The binder covers a stretch of β-strands and an adjoining loop on a lipid/polyisoprenoid-binding YceI-like domain-containing protein from Campylobacterota, a surface that mixes nonpolar, aromatic and charged side chains. All structures and binding outcomes described here come from computation, and none has been measured.

Target sequence: MKKTIMIFVMATAVLFAYEPTNVSVKFTAFKTPSKAGVSGGFDAIELSGKKEAKNVQEMLEGLKANINTGSVNSAHKERDEKLVNAFFNVQSNALIEAQIVSVKEAMLVVKITMNHQSIEVPMHYKVNDNFVQANGYIDLADFKMIPSLQEINKACYDLHEGKTWQDVAIEFSVTYQ

Starting design, a helical minibinder of 64 residues: MARITREEYEEAARAAREIFPEHFAQGDHDAFLRRVRENPEKFPASLRAFYRYYRELRRELARQ

Here is the predicted structure of the unmutated complex.
């Protein structure tokens, strides 16, 4: 008769809980025929995602940000007012939604919803100690936002030398614990 | 704007094969850039967005 040997090995599972603690977004718009860059971000971003992910990739998958465009911050109050009044509000873009829908080894795909258009944007990302940084580009025409681009170009005509570009560089960083 | 290393450029190219395998034949990144540049309307918006990023990496690398 076989006797059950009860060796109760208490396996200590080390819980690696990867949780996003902060997000920042940076955009760089381009002006003048020489394509001079102007950068800004947003102060009000609502982040939602997993509380206990096993690794960085799992933490990023499905991570969602709701961005209040009224919180735009380019470190220049007058420019921020123009961005709200002569760009974001022109087509009633009070909210930008961004959700990571795919994560690969060095690229992730963000579904950006703005102006009732959803565009999947591949972004190159890198993981550093306690944060992730991703970079990519969008074209405002893909969001049907050329009217908004034209209005900001008019509002800033002299400063932009009559040219504002539809390409926008985008970047985000996610800090995690 | 931070400098881009050749390693970062090549990493982006490898990652593109993971996302767009049907558009990235073995190793010919110049053919990809040319195809999108010449006929952008034939490509989905997601691939055009990646093309813009990849083009900027290449331009930055060439300036170094």
């Amino acid at each position: 008769m076989k006797k059950t040997i009860m060796i109760f090995v208490m396996a200590t599972a080390v819980l690696f809980a990867y949780e996003p603690t902060n997000v920042s977004v940076k955009f760089t718009a381009f002006k003048t025929p020489s394509k001079a860059g102007v950068s800004g971000g947003f102060d009000a971003i609502e982040l939602s995602g997993k509380k206990e992910a096993k690794n960085v990739q799992e933490m990023l998958e499905g991570l969602k940000a709701n961005i209040n465009t009224g919180s735009v911050n380019s470190a220049h109050k007058e420019r921020d007012e123009k961005l709200v009044n002569a760009f974001f509000n022109v087509q009633s873009n009070a909210l930008i939604e961004a959700q990571i829908v795919s994560v690969k080894e060095a690229m992730l795909v963000v579904k950006i919803t703005m102006n009732h258009q959803s565009i999947e944007v591949p972004m190159h990302y890198k993981v550093n100690d306690n944060f992730v940084q991703a970079n990519g580009y969008i074209d405002l025409a893909d969001f049907k936002m050329i009217p908004s681009l034209q209005e900001i170009n008019k509002a800033c005509y002299d400063l932009h030398e009559g040219k504002t570009w539809q390409d926008v560089a985008i970047e985000f960083s996610v800090t995690y614990q | 704007m931070a400098r881009i290393t050749r390693e970062e450029y090549e990493e982006a190219a490898r990652a593109a094969r993971e996302i767009f395998p049907e558009h990235f034949a073995q190793g010919d990144h110049d053919a990809f850039l040319r195809r999108v540049r010449e006929n952008p309307e034939k490509f989905p918006a997601s691939l055009r967005a990646f093309y813009r990023y990849y083009r900027e990496l290449r331009r930055e690398l060439a300036r170094q």

The binder meets the target mainly through its first and third helices. Each variant is made from, and compared with, the best design so far, called the reference.

What happens when E8K reverses a charge in the binder's first helix?

It is predicted to weaken binding greatly. Glu8 forms a salt bridge with the target's Lys126, whereas the lysine variant has no reliable placement on the target. Trading an attraction for two neighbouring positive charges is the likely cause, and Glu8 stays.

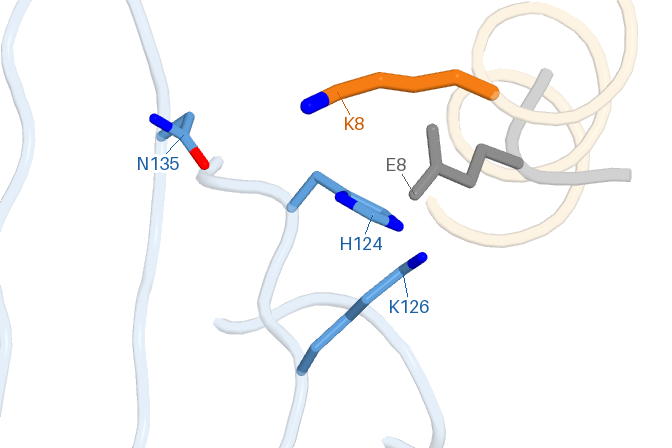
E8K near the target's His124, Lys126 and Asn135, with the old side chain in gray, the new one in orange and target residues in blue. In every panel, a dashed line is a polar contact in that particular model; some don't hold up in repeat predictions, and the text doesn't count them.

How does S46G, in the third helix, fare?

This variant is predicted to bind more weakly. Ser46 rests against the target's Glu120, and with glycine the binder's position becomes uncertain. Glycine removes the side chain and tends to loosen helices, either of which could contribute. The starting design remains the reference.

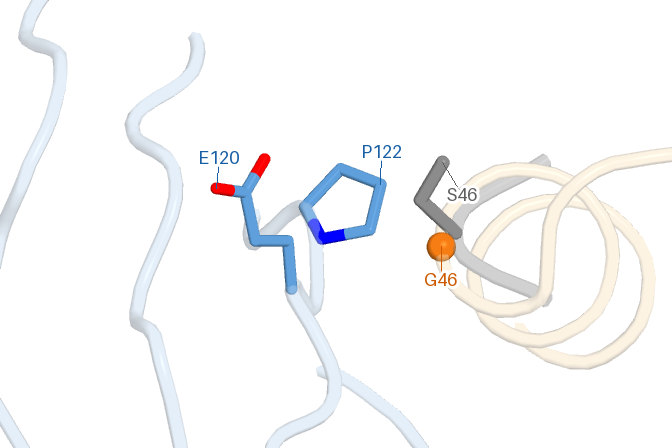
S46G beside the target's Glu120 and Pro122.

What comes of A12V+A49S, one change in each contacting helix?

The modelled interaction gets much stronger, and this variant becomes the reference. Ala12 touches the target's His124, while the larger valine reaches Met107 as well. Ala49 only grazes the target's Val121, Pro122 and Tyr137, while serine forms a hydrogen bond to the Tyr137 backbone.

Elsewhere, the binder's Arg14 gains a salt bridge with target Glu105 and its Ala45 meets target Asp142, as first-helix contacts with target Lys104 and Ala106 disappear. Better nonpolar packing and the new hydrogen bond may both help, but neither change is tested alone.

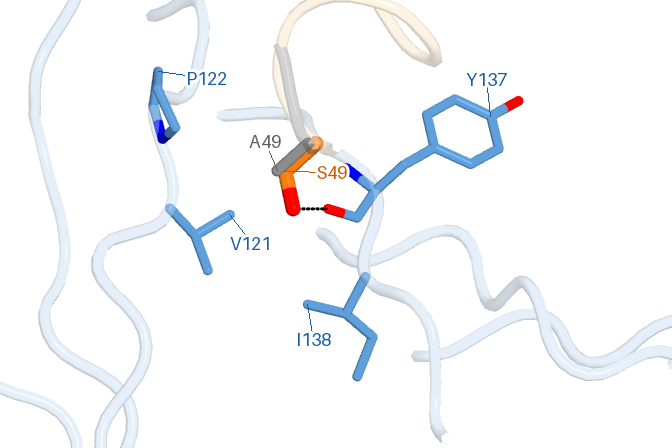
A49S among the target's Val121, Pro122, Tyr137 and Ile138.

What does R63A do near the binder's C-terminus?

Predicted binding stays about the same. Neither arginine nor alanine makes lasting contact with the target from this end of the third helix, which probably explains the indifference. The change is not kept.

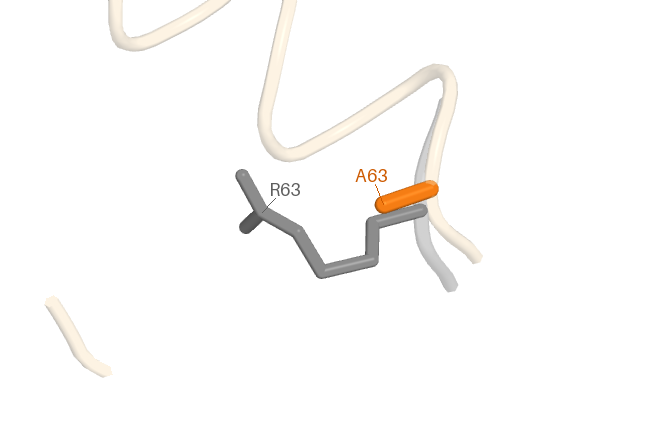
R63A, with no target residue close enough to be drawn.

And F20R, in the loop after the first helix?

It is predicted to impair binding severely. Phe20 lies against the target's Pro122, a favourable pairing of aromatic and proline rings, and with arginine no dependable bound arrangement emerges. A flexible, charged side chain seems poorly suited to this nonpolar spot, so the reference stands.

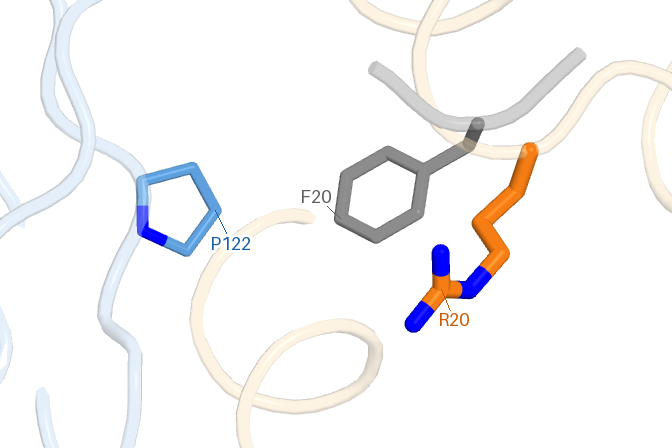
F20R next to the target's Pro122.

How does the design respond to E56Y+L57Q in the third helix?

The pair is predicted to weaken binding sharply and is dropped. Tyr56 contacts the target's Tyr137 as Glu56 does, and the binder's Met1 now touches that residue too. Gln57 loses the light contact that Leu57 has with target His124. These small differences do not explain so large an effect, and neither change can be singled out.

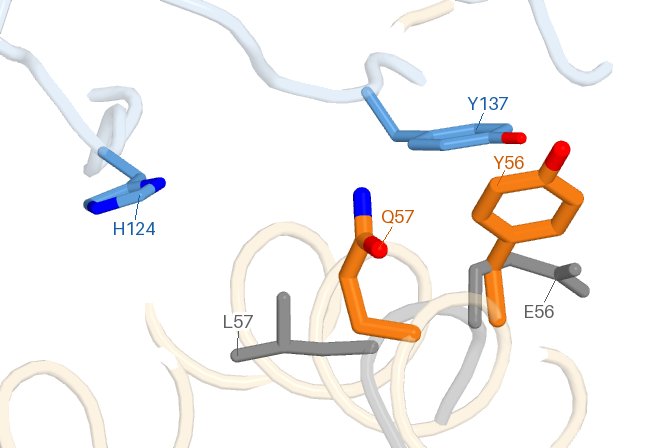
E56Y+L57Q with the target's His124 and Tyr137.

What follows when A16G removes a methyl group from the first helix?

The variant is predicted to bind more tightly and becomes the reference, carrying Val12 and Ser49 with it. Neither Ala16 nor Gly16 has a persistent target contact, so the contacts offer no explanation. A subtle adjustment of the helix is one possibility.

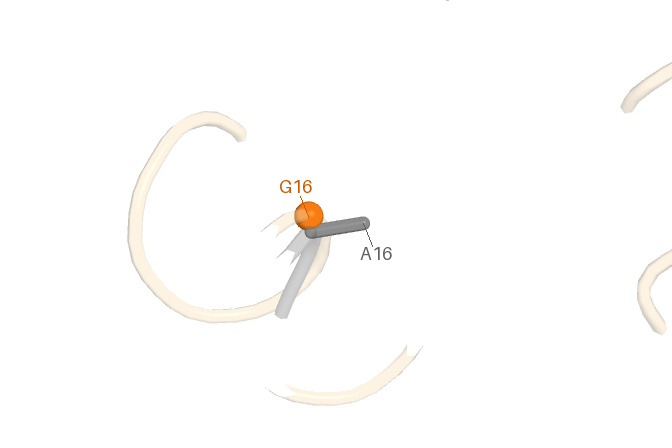
A16G, with no target residue near enough to appear.

What is the effect of R14Y+S49I?

The modelled interaction gets much weaker. Tyr14 gives up the salt bridge between Arg14 and target Glu105 and finds no steady partner. Ile49 sits against the target's Val121 and Pro122 but lacks the hydroxyl that bonds to the Tyr137 backbone. The added nonpolar contact apparently cannot repay these polar losses, though their separate costs are unknown. Arg14 and Ser49 are retained.

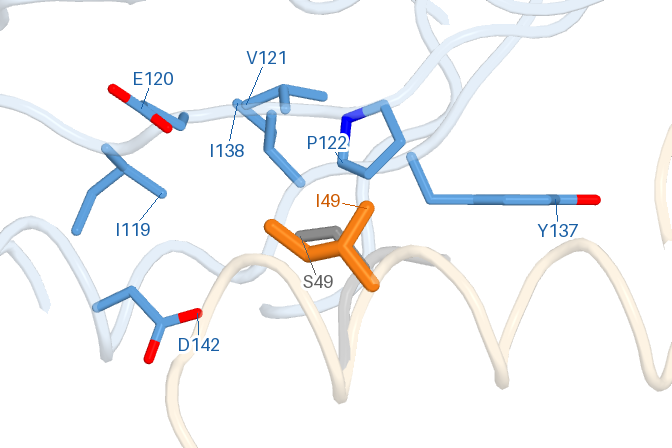
S49I surrounded by target residues including Val121, Pro122 and Tyr137.

How does A15I, a larger side chain in the first helix, turn out?

It is predicted to bind far more weakly and is set aside. Ala15 touches the target's Met107, and isoleucine adds Ala106, but other contacts shift. The binder's Val12 loses target Met107, its Phe20 loses target Pro122, and its Ser46 moves from target Glu120 to Pro122. Although binder Glu11 gains contact with target Ala106 and a hydrogen bond to His124, the extra bulk seems to push the binder out of a better fit.

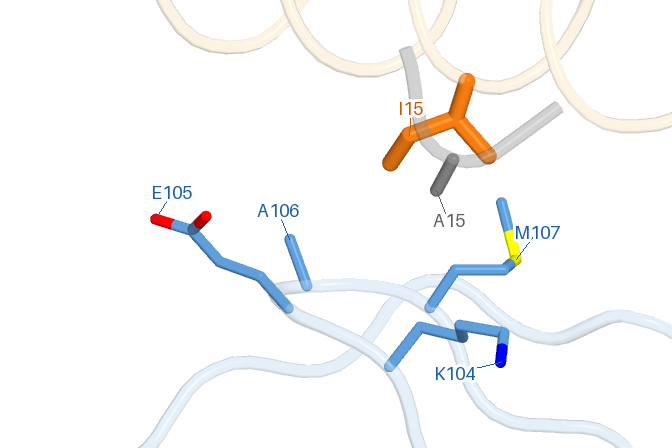
A15I facing the target's Lys104, Glu105, Ala106 and Met107.

What if Y53T takes an aromatic ring out of the third helix?

The modelled interaction is essentially unchanged, and the reference keeps tyrosine. Tyr53 hydrogen-bonds to the target's His124 and lies against His124, Asn135 and Tyr137, an area that threonine only brushes. New contacts may compensate: binder Leu57 settles on target His124, binder Glu11 on target Glu105, and binder Ser46 bonds to the backbone of target Glu120.

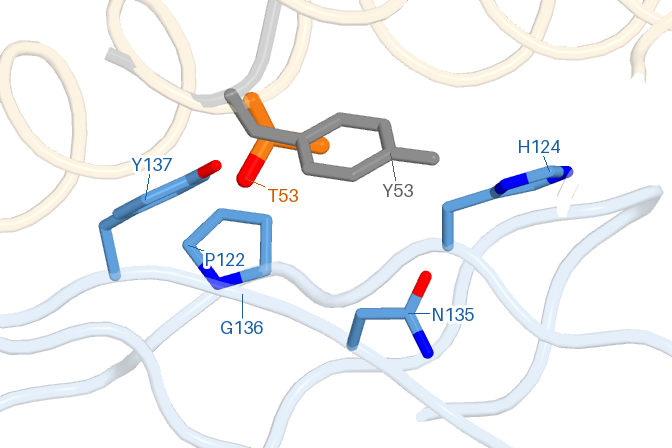
Y53T with the target's Pro122, His124, Asn135, Gly136 and Tyr137.

Where does V12T+R48S lead?

Together these changes are predicted to impair binding greatly, and both are discarded. In the reference, Val12 contacts the target's Met107 and His124, and Arg48 forms a salt bridge with target Asp142. The variant cannot be placed with any certainty. Threonine puts a hydroxyl where valine has a methyl, and serine removes the positive charge, so either or both could be responsible.

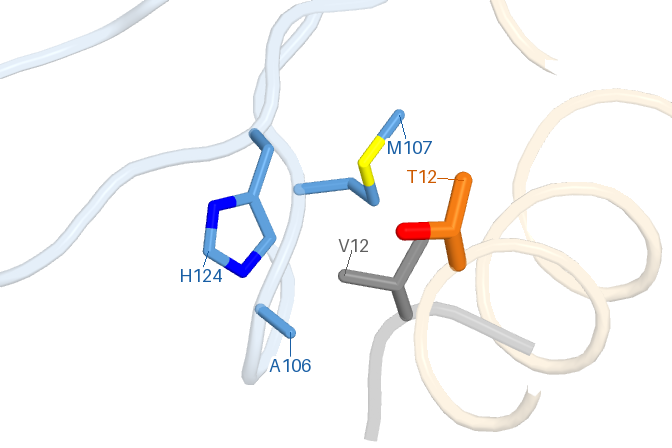
V12T near the target's Ala106, Met107 and His124.

How does F20L compare with the reference?

It is predicted to bind much more weakly, so Phe20 stays. Leucine loses the contact with target Pro122 and makes no other lasting one. The binder's Ile19 takes up target Met107 and Pro122, while its Val12 loses Met107, and its Glu18 replaces Glu11 as the like charge near target Glu105. Taken with F20R, this suggests that the site needs the size or flat shape of the ring as well as nonpolar character.

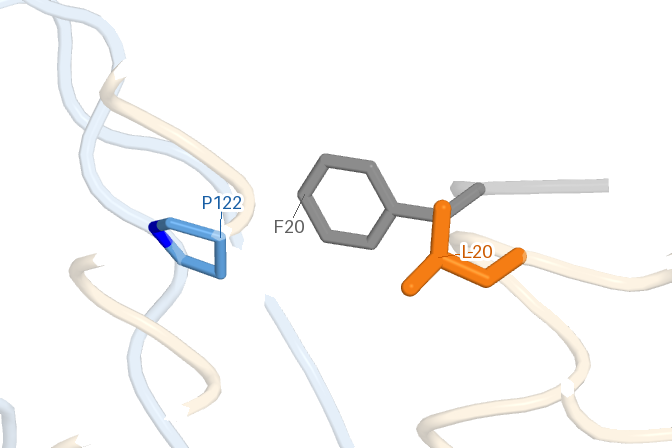
F20L beside the target's Pro122.

What about Y53N, which puts a small amide in the third helix?

This change is predicted to weaken binding and is not adopted. Asparagine exchanges the tyrosine's packing and its hydrogen bond to target His124 for a bond to the backbone of target Asn135. The binder's Glu11 and Leu57 gain the same contacts as in Y53T, and its Arg3 makes a backbone hydrogen bond with target Lys126. Since threonine is tolerated, loss of the ring alone is an unlikely cause; the more polar asparagine may suit this patch less well.

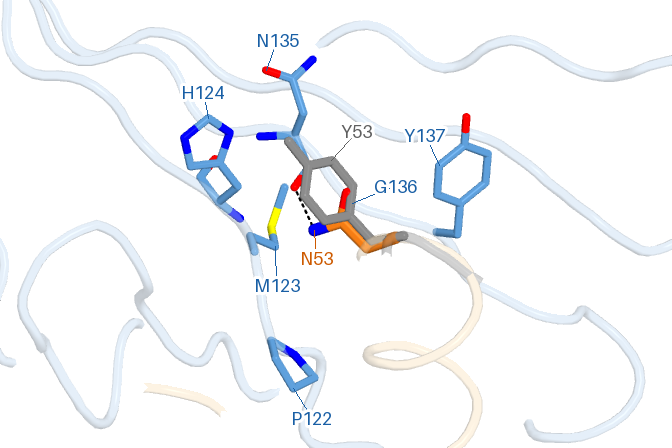
Y53N among target residues including His124, Asn135 and Tyr137.

What results from A45Y in the third helix?

The modelled interaction becomes far weaker, leaving the reference as it is. Ala45 fits against the target's Ile119 and Asp142, whereas the tyrosine variant finds no well-defined way to sit on the target. There is probably too little room for the ring.

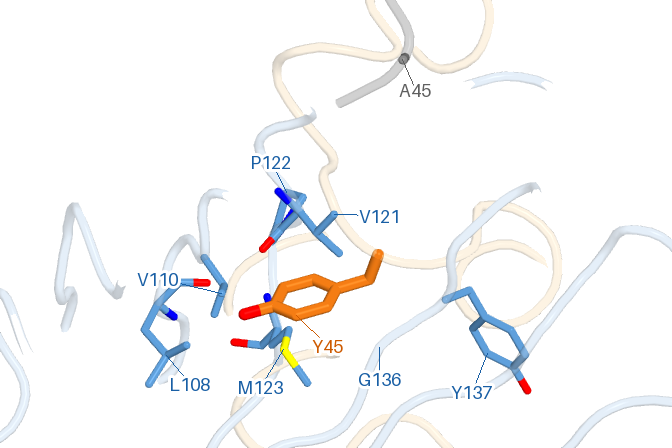
A45Y laid onto the reference's pose, with target residues including Val121, Pro122, Met123 and Tyr137.

What happens when E11A removes a charge from the first helix?

It is predicted to improve binding, and the variant becomes the reference. Glu11 holds a negative charge close to the target's Glu105, while alanine simply rests against that residue. Relief of the repulsion is the likely reason.

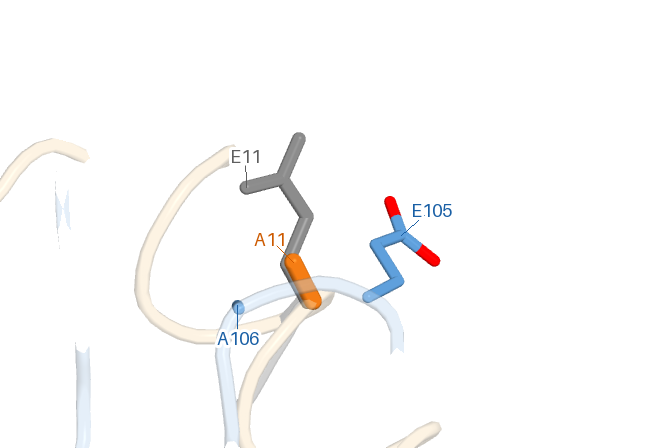
E11A beside the target's Glu105 and Ala106.

Which design comes out best overall?

It is E11A+A12V+A16G+A49S, which is predicted to bind much more tightly than the starting design, through a confidently modelled interface.

Its sequence: MARITREEYEAVARAGREIFPEHFAQGDHDAFLRRVRENPEKFPASLRSFYRYYRELRRELARQ

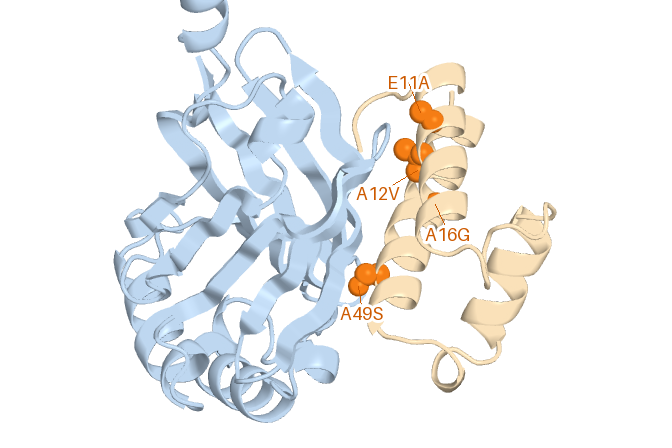
The whole final complex, with the target in pale blue, the binder in pale orange and the side chains that differ from the start as orange spheres.

What does this target want from a binder?

The predictions favor a closely fitted nonpolar centre, with the binder's Val12, Ala15, Phe20 and Phe50 covering the target's Met107, Pro122 and His124. Position 20 does best with its aromatic ring, and positions 15 and 45 with small side chains. Around this centre they favor complementary charges, pairing binder Glu8, Arg14, Arg48 and Arg52 with target Lys126, Glu105, Asp142 and Asp167 respectively, along with a small neutral residue at position 11 and a serine at 49 to reach the backbone of target Tyr137. The evidence for positions 12, 14, 48 and 49 comes from paired changes, and that for 50 and 52 from contacts alone.

Glycine is preferred to alanine at 16 for unclear reasons, and position 53 accepts tyrosine or threonine more readily than asparagine. The predictions argue against like charges facing the target's Lys126 or Glu105, bulk at binder positions 15 or 45, glycine at 46, and leucine or arginine in place of Phe20.